Mutating a nanobody against a Micrococcales nucleotidyltransferase family protein

This site on a nucleotidyltransferase family protein from Micrococcales posed a mixed chemical problem. Exposed aromatic rings lay beside acidic side chains, so a binder had to cover an oily surface without leaving nearby charges stranded away from water. All structures and binding effects described here were computed, not measured in a laboratory.

Target sequence: MTGISYDPERLREIGERYGVARLDVFGSASRGDGHSESDIDLLYEFKPGTRLGFAFFALEDELTELFGRPVDLVARDSVNEYIRPQVVLDARPLYAA

Starting nanobody: QVQLVESGGGLVQAGDSLRLSCAASGRTSSIKYAAWFRQAPGKEREFVAAISRSGRSAYYADSVRGRFTISKDNAKNTVNLRMNSLKSEDTAIYYCAAATEDRSDLDDWNEGYDYWGQGTQVTVSS

Structure prediction before any mutation:
């Protein structure tokens, strides 16, 4: 991952615990031009049947701790029409179940 | 003690956009999470969207994902809902809600809110 340091085994454990199907990095972090203090923008997708409720925010906290930077969780299919094509083009795989 | 007041509702046509705002006052620093709900006549209140304290992460009900955007303005203590591509099915009273406690032990969005606004009516005509 360009400019992002993390423990891959911890990411796998988090993804399994929260029922995550996929995480992709987008925005400045996906292009390799982010600084160490930049937010990490992640597109998320959950496994069918996953119900988190408020645990969704605990997922954000654990990922922030894992990467040592603030994490923004954005649903892949809730990106607005204006930025959707650019988000898809810039996104890079981080995690897949 | 927190007070929530919604505004921005109205009568619009299908396909229109509308922006709702929820103004928070009182001990607003105690708010950890904010959400929008809606209730159509004769139906149960349903979750629409939730946003983290920081405003960086948001979750949406399937019925509105891709059309609605929740956002926060912490300087103004407001939580906003921009609703695009409105449909007649979006007709409802929209409520703002806030939680002041960590509720990560709850596995749905429908419980755990300490404060509710009075609601603002959105009516979408065909």
């Amino acid at each position: 991952m360009t400019g992002i340091s993390y423990d891959p085994e911890r990411l796998r454990e988090i993804g399994e615990r929260y029922g995550v199907a996929r995480l992709d990095v987008f925005g400045s972090a996906s292009r390799g031009d982010g600084h160490s203090e930049s937010d990490i923008d992640l597109l998320y997708e959950f496994k069918p049947g996953t119900r988190l409720g408020f645990a969704f925010f605990a997922l954000e906290d654990e990922l922030t701790e894992l990467f040592g930077r603030p994490v923004d969780l954005v649903a892949r299919d809730s990106v607005n029409e204006y930025i959707r094509p650019q988000v898809v083009l810039d996104a890079r795989p981080l995690y897949a179940a | 003690q927190v007070q929530l007041v919604e505004s921005g509702g109205g009568l619009v046509q299908a396909g229109d956009s509308l922006r709702l705002s929820c103004a928070a006052s009182g001990r607003t620093s105690s708010i950890k999470y904010a959400a929008w709900f809606r209730q159509a006549p004769g139906k149960e209140r349903e979750f629409v969207a939730a946003i983290s304290r920081s405003g960086r992460s948001a979750y949406y009900a399937d019925s509105v994902r891709g059309r609605f955007t929740i956002s926060k303005d912490n300087a103004k203590n407001t939580v906003n809902l921009r609703m695009n591509s409105l449909k007649s099915e979006d007709t409802a009273i929209y409520y703002c809600a806030a939680a002041t406690e960590d509720r990560s032990d709850l596995d749905d969005w429908n419980e755990g809110y300490d404060y509710w606004g009075q609601g603002t009516q959105v009516t979408v005509s065909s």

Residues are numbered sequentially along each chain, not by an antibody scheme. Every mutation was in the binder, and each candidate was made from, and compared with, the best design so far, called the incumbent.

Initially, the binder's CDR3 loop gathered around target Phe54, and CDR1 touched target Phe54 and Phe57. CDR2 stretched from the helix carrying those rings to strands bearing target Tyr44, Phe46, Asp72 and Leu73.

1. Tyr59Lys + Tyr113Arg was predicted to weaken binding severely and was discarded. Binder Tyr59, in CDR2, had rested against target Tyr44, Phe46 and Phe56, and binder Tyr113, in CDR3, against target Phe54. The candidate could not be placed reliably on the target. Flexible cations were probably poor substitutes for rings on this aromatic surface, although the blame could not be divided between them.

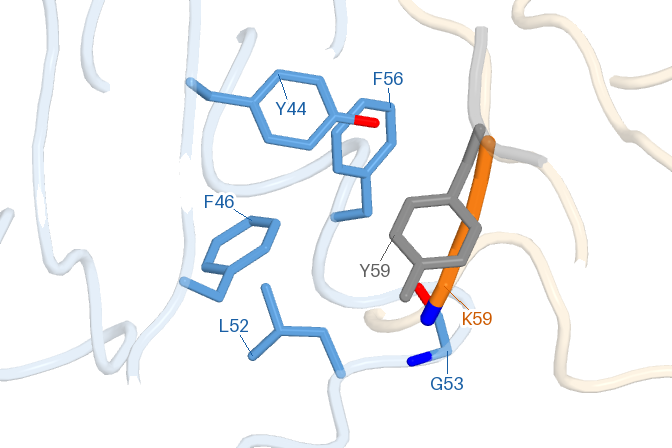
Tyr59Lys, laid onto the earlier design's pose near target Tyr44, Phe46 and Phe56, with the old side chain gray, the new one orange and target residues blue. Each close-up shows one of several predicted models, with close polar atoms joined by dashes; the text counts only contacts that most of the models share.

2. Tyr113Trp was expected to enhance affinity and became the incumbent. The new ring met target Phe54, as the old one had, while binder Tyr60 lost touch with target Ser78. Tryptophan's broader face plausibly covered the exposed phenylalanine more fully.

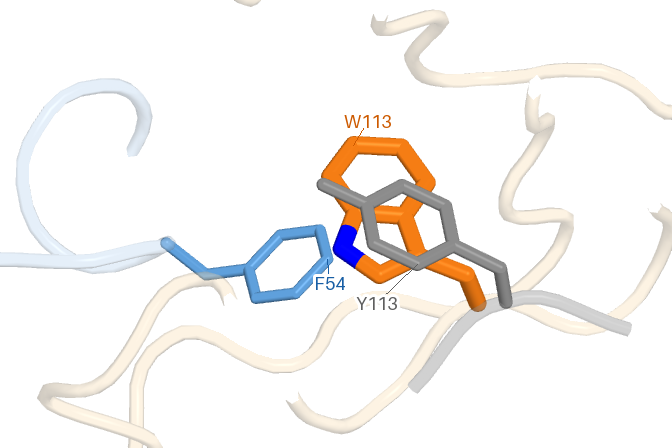
Tyr113Trp beside target Phe54.

3. Gly55Ala + Trp109Phe scored level with the incumbent and was not kept. In CDR2, binder Ala55 reached target Phe57, where glycine had made no lasting contact. In CDR3, binder Phe109 retained target Gly53, Phe54 and Phe57 but lost Phe56. Elsewhere, CDR2 gained backbone hydrogen bonds to target Glu60 and lost contact with target Tyr44 and Phe46. Gains and losses may have cancelled.

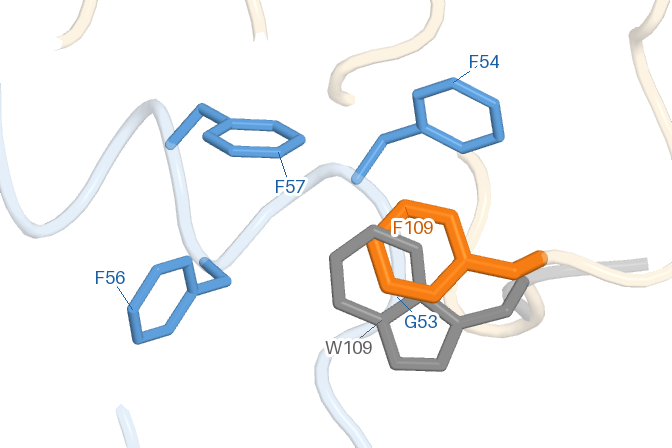
Trp109Phe with target Gly53, Phe54, Phe56 and Phe57.

4. Arg103Gln left predicted affinity essentially unchanged, and arginine stayed. Both side chains lay against target Phe54, suggesting that this CDR3 position contributed through simple surface contact and did not need a positive charge.

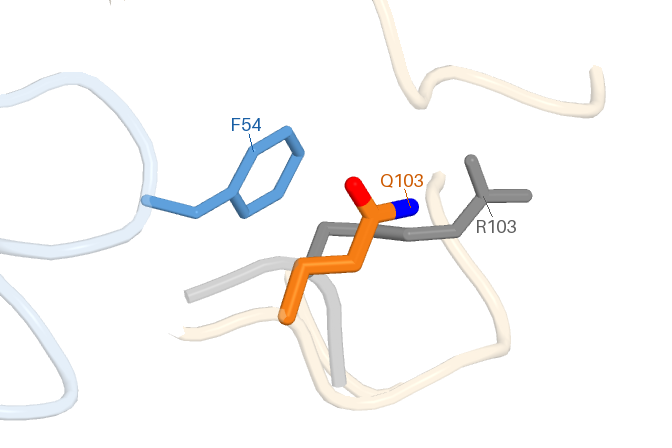
Arg103Gln next to target Phe54.

5. Ala50Val scored about the same as the incumbent and was set aside. Valine preserved this CDR2 position's contact with target Phe57, but binder Ser57 parted from target Phe56, and binder Ala99 from target Phe54. The extra bulk seemed to be accommodated at some cost to other contacts.

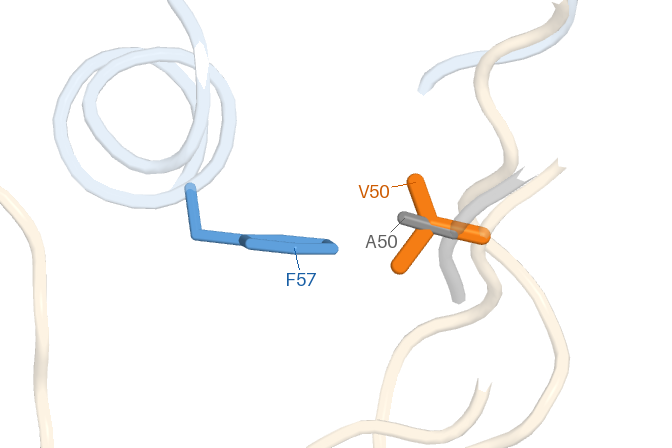
Ala50Val against target Phe57.

6. Ala50Leu was expected to reduce affinity sharply and was rejected. Where alanine had touched target Phe57, leucine left no trustworthy model of the complex. Since valine had been tolerated, the longer side chain probably exceeded the available room. Hydrophobic character alone did not guarantee a fit.

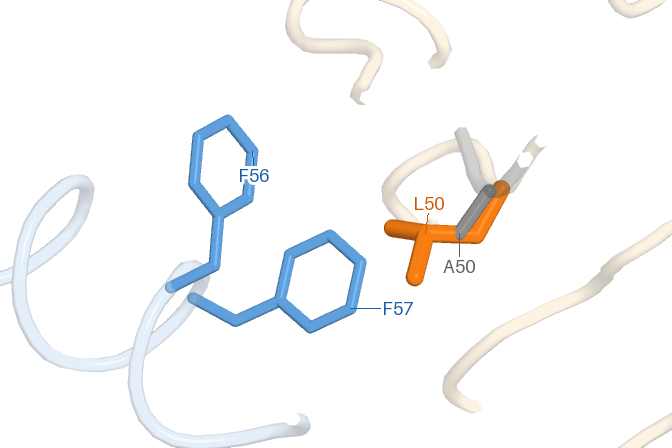
Ala50Leu near target Phe56 and Phe57.

7. Arg56Glu + Gly112Leu was predicted to weaken binding, so the incumbent stood. Binder Arg56, in CDR2, had formed salt bridges with target Asp39 and Asp72, whereas glutamate put a negative charge close to Asp72. In CDR3, binder Gly112 had grazed target Phe54, and leucine found no stable partner. Repulsion was the likelier cause, though neither mutation was tested alone.

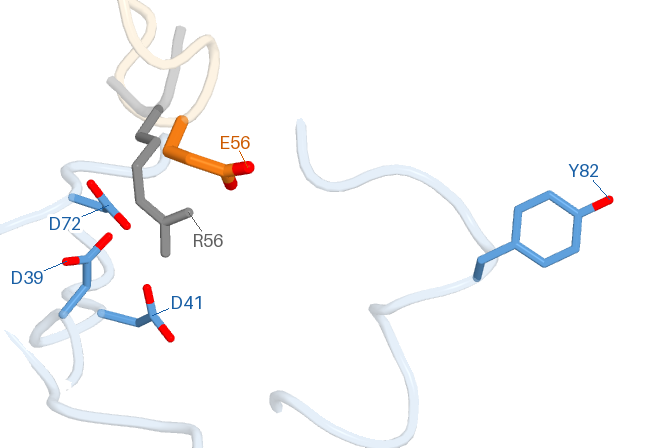
Arg56Glu among target Asp39, Asp41, Asp72 and Tyr82.

8. Ser54Thr made no appreciable difference to predicted binding and was dropped. This CDR2 serine had only brushed target Glu60, and threonine made no persistent contact. Exchanging one short hydroxyl side chain for another apparently put little at stake.

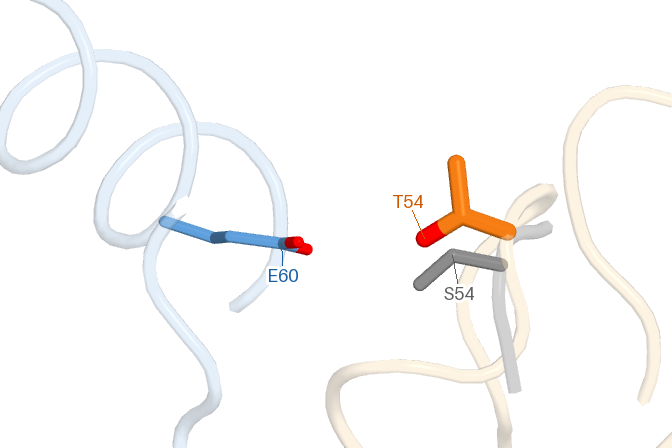
Ser54Thr near target Glu60.

9. Ser54Lys was predicted to strengthen binding and was carried forward. Lysine replaced the faint contact with target Glu60 with a salt bridge to target Asp61, probably because it had the reach and charge that serine and threonine lacked. The loop's other contacts also shifted: binder Arg56 and Ser57 gained backbone hydrogen bonds to target Glu60, while Arg56 released target Asp72 and binder Ala58 lost its bond to target Tyr44.

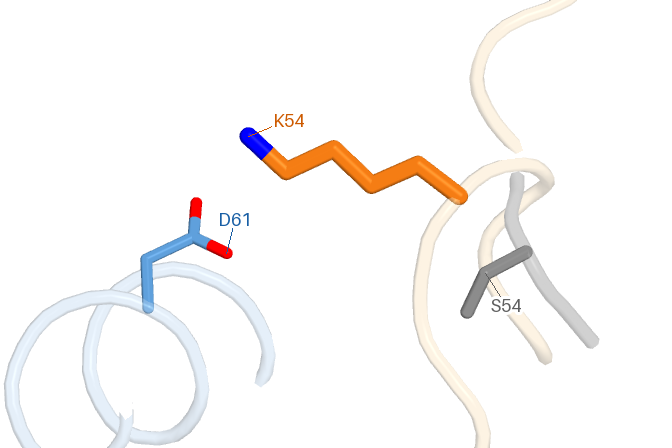
Ser54Lys with target Asp61, the old binder laid onto the new pose.

10. Ile51Gln + Gly112Asp scored on a par with the incumbent and was not adopted. Binder position 51, in CDR2, skimmed target Phe57 before and after, and position 112 had no regular partner in either form. Binder Arg56 regained contact with target Asp72. These polar replacements were presumably tolerated because they lay at the interface's margin.

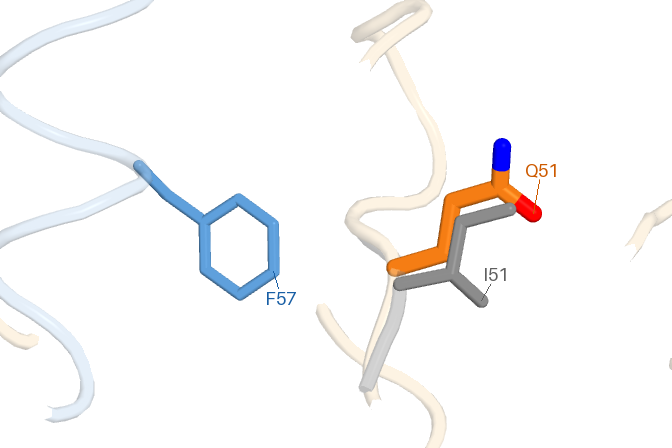
Ile51Gln near target Phe57.

11. With Ala58Val, affinity was expected to fall, and alanine was retained. Alanine had lightly touched target Tyr44, Phe56 and Leu73. Valine formed backbone hydrogen bonds to target Tyr44 and Leu73, and binder Arg56 recovered its salt bridge to target Asp72. However, Arg56 lost contact with target Asp39, and both it and binder Ser57 lost their backbone bonds to target Glu60. The branched side chain may have pushed CDR2 into a less favorable position overall.

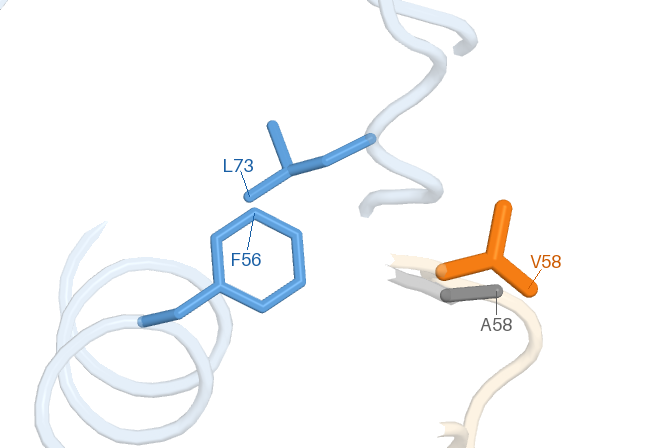
Ala58Val beside target Phe56 and Leu73.

12. Tyr59Leu scored far below the incumbent and was discarded. Leucine kept the tyrosine's contact with target Phe56 and also touched target Tyr44. CDR2 again loosened its hold on target Glu60 while regaining bonds to target Asp72 and Tyr44. These exchanges did not readily explain so large a drop. Together with candidate 1, the result suggested that this pocket preferred a flat aromatic ring.

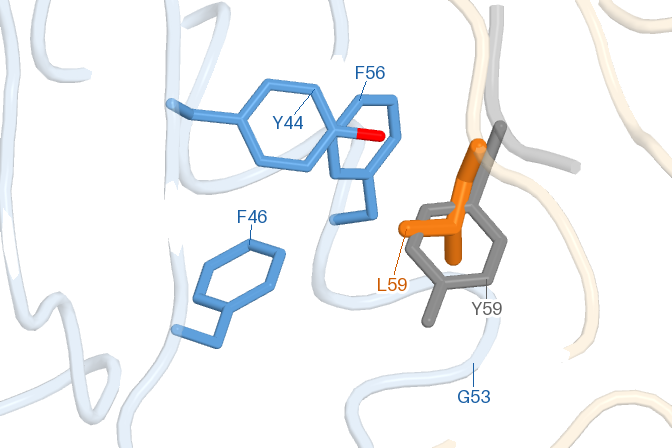
Tyr59Leu with target Tyr44, Phe46, Gly53 and Phe56.

13. Gly55Ser + Glu111Phe was expected to enhance affinity, and the pair entered the incumbent. Binder Ser55 hydrogen-bonded to target Glu60, which glycine had merely grazed. In CDR3, binder Phe111 stayed at the fringe of target Phe54, like the glutamate before it. Binder Arg56 traded its salt bridge with target Asp39 for bridges with Asp41 and Asp72, and its backbone bond moved from target Glu60 to Asp72. The serine offered the more visible explanation, but removing a negative charge might also have helped against this acidic target, and neither mutation was isolated.

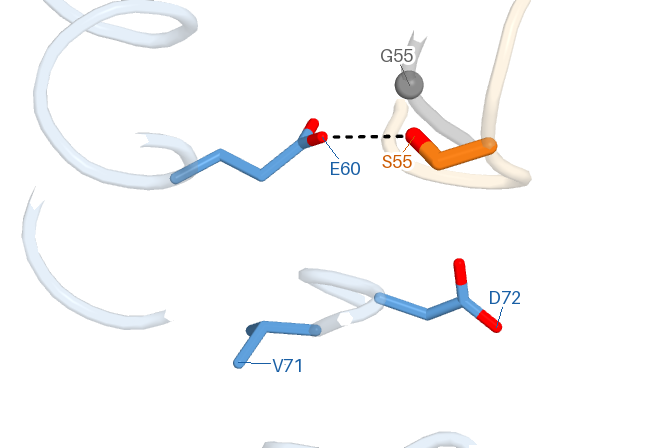
Gly55Ser with target Glu60, Val71 and Asp72.

14. For Ile51Leu, binding was predicted to weaken, so isoleucine stayed. Both isomers made only glancing contact with target Phe57. Nearby, binder Lys54 lost its salt bridge to target Asp61, binder Ser55 lost its hydrogen bond to target Glu60, and binder Arg56 switched from target Asp41 to Asp39. The effect was probably indirect, through the shape of CDR2, although the contacts did not reveal why glutamine had been tolerated in an earlier background.

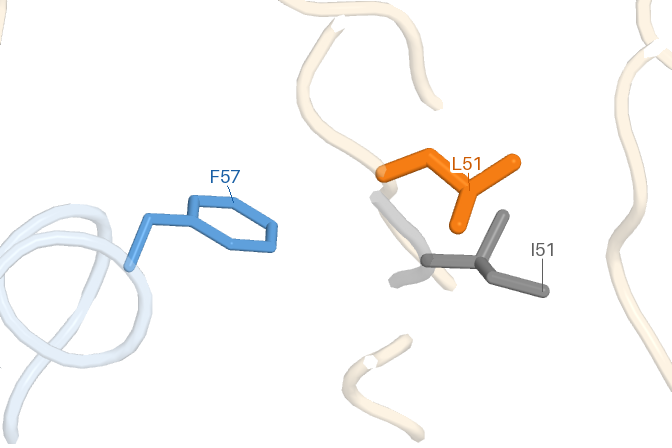
Ile51Leu near target Phe57.

15. Ser57Arg was expected to reduce affinity greatly and was rejected. Binder Ser57 had nestled against target Phe56 and Leu73, hydrogen-bonding to target Glu60 and the Leu73 backbone. With arginine, no dependable binding arrangement emerged. A cation might seem a natural partner for Glu60, but this one was probably too large for a niche suited to a small hydroxyl.

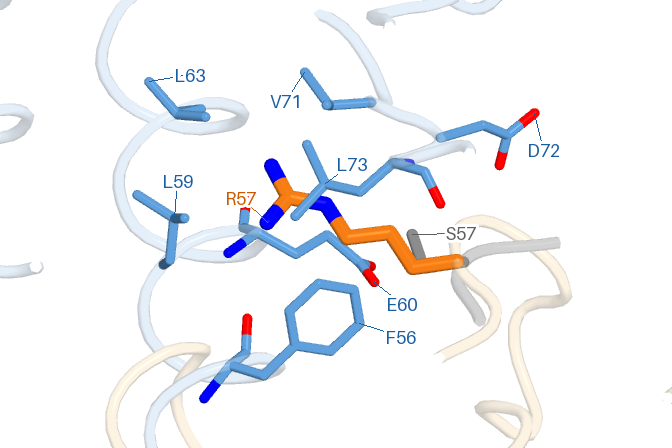
Ser57Arg, laid onto the earlier design's pose among target Phe56, Glu60, Asp72 and Leu73.

16. Glu101Gln neither raised nor lowered predicted affinity appreciably and was not kept. Both side chains had only marginal contact with target Phe54, so the charge at this CDR3 position seemed to matter little.

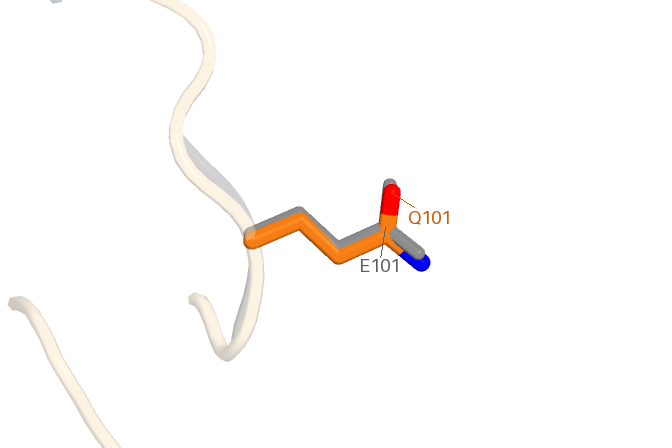
Glu101Gln, with no target residue close enough to be drawn.

17. Ala50Pro + Asp108Thr was predicted to weaken binding substantially, leaving the incumbent in place. Proline still touched target Phe57. In CDR3, binder Asp108 had made a salt bridge with target Arg51 and a backbone bond with target Leu52, whereas threonine only brushed target Leu52, Gly53 and Phe54. Binder Tyr59 also lost target Tyr44 and Leu52. The missing CDR3 bonds could account for the decline, but so could backbone strain from proline.

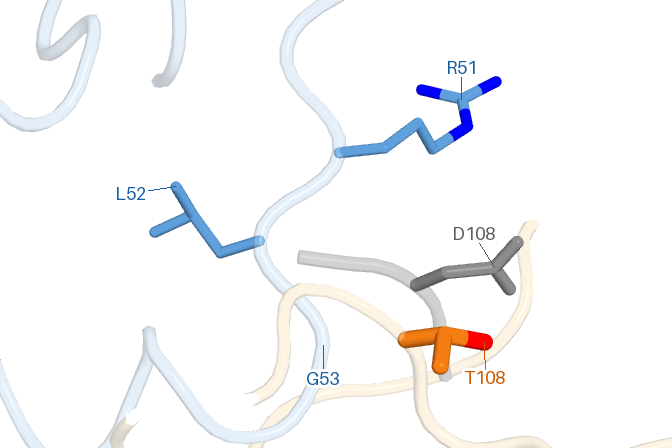
Asp108Thr with target Arg51, Leu52 and Gly53.

The best design overall was candidate 13, carrying Ser54Lys + Gly55Ser + Glu111Phe + Tyr113Trp. It scored far above the starting nanobody, and its interface was modelled with confidence.

Final nanobody: QVQLVESGGGLVQAGDSLRLSCAASGRTSSIKYAAWFRQAPGKEREFVAAISRKSRSAYYADSVRGRFTISKDNAKNTVNLRMNSLKSEDTAIYYCAAATEDRSDLDDWNFGWDYWGQGTQVTVSS

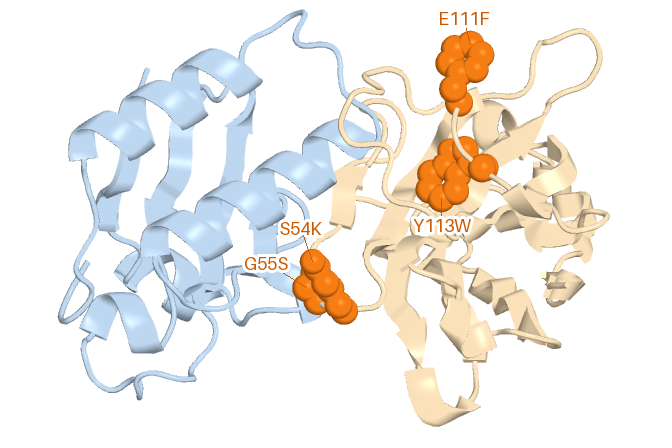
The whole final complex, with the target pale blue, the binder pale orange and side chains that differ from the start as orange spheres.

The predictions favored aromatic cover for the target's exposed rings: binder Trp113 at target Phe54, and binder Tyr59 among target Tyr44, Phe46 and Phe56. Binder Tyr33 and Trp109 completed the cover around target Phe54 and Phe57, although phenylalanine at 109 was tolerated in a paired mutation.

Along the acidic edge, they favored cations and hydrogen-bond donors of the right length: binder Lys54 for target Asp61, binder Arg56 for target Asp41 and Asp72, and serines at binder positions 55 and 57 for target Glu60. Target Arg51 was met by the opposite charge, from binder Asp107 and Asp108. The evidence at binder positions 55, 56 and 108 came from paired mutations and was less certain. Framework contacts, including binder Arg65 with target Asp77 and binder Asn84 with target Glu81, went untested.

The predictions argued against leucine at binder positions 50, 51 and 59, valine at 58, arginine at 57 and, more tentatively, an acid at 56. Overall, they favored a binder with broad rings on the aromatic patch, complementary charges around its rim, and small side chains where CDR2 lay closest to the target.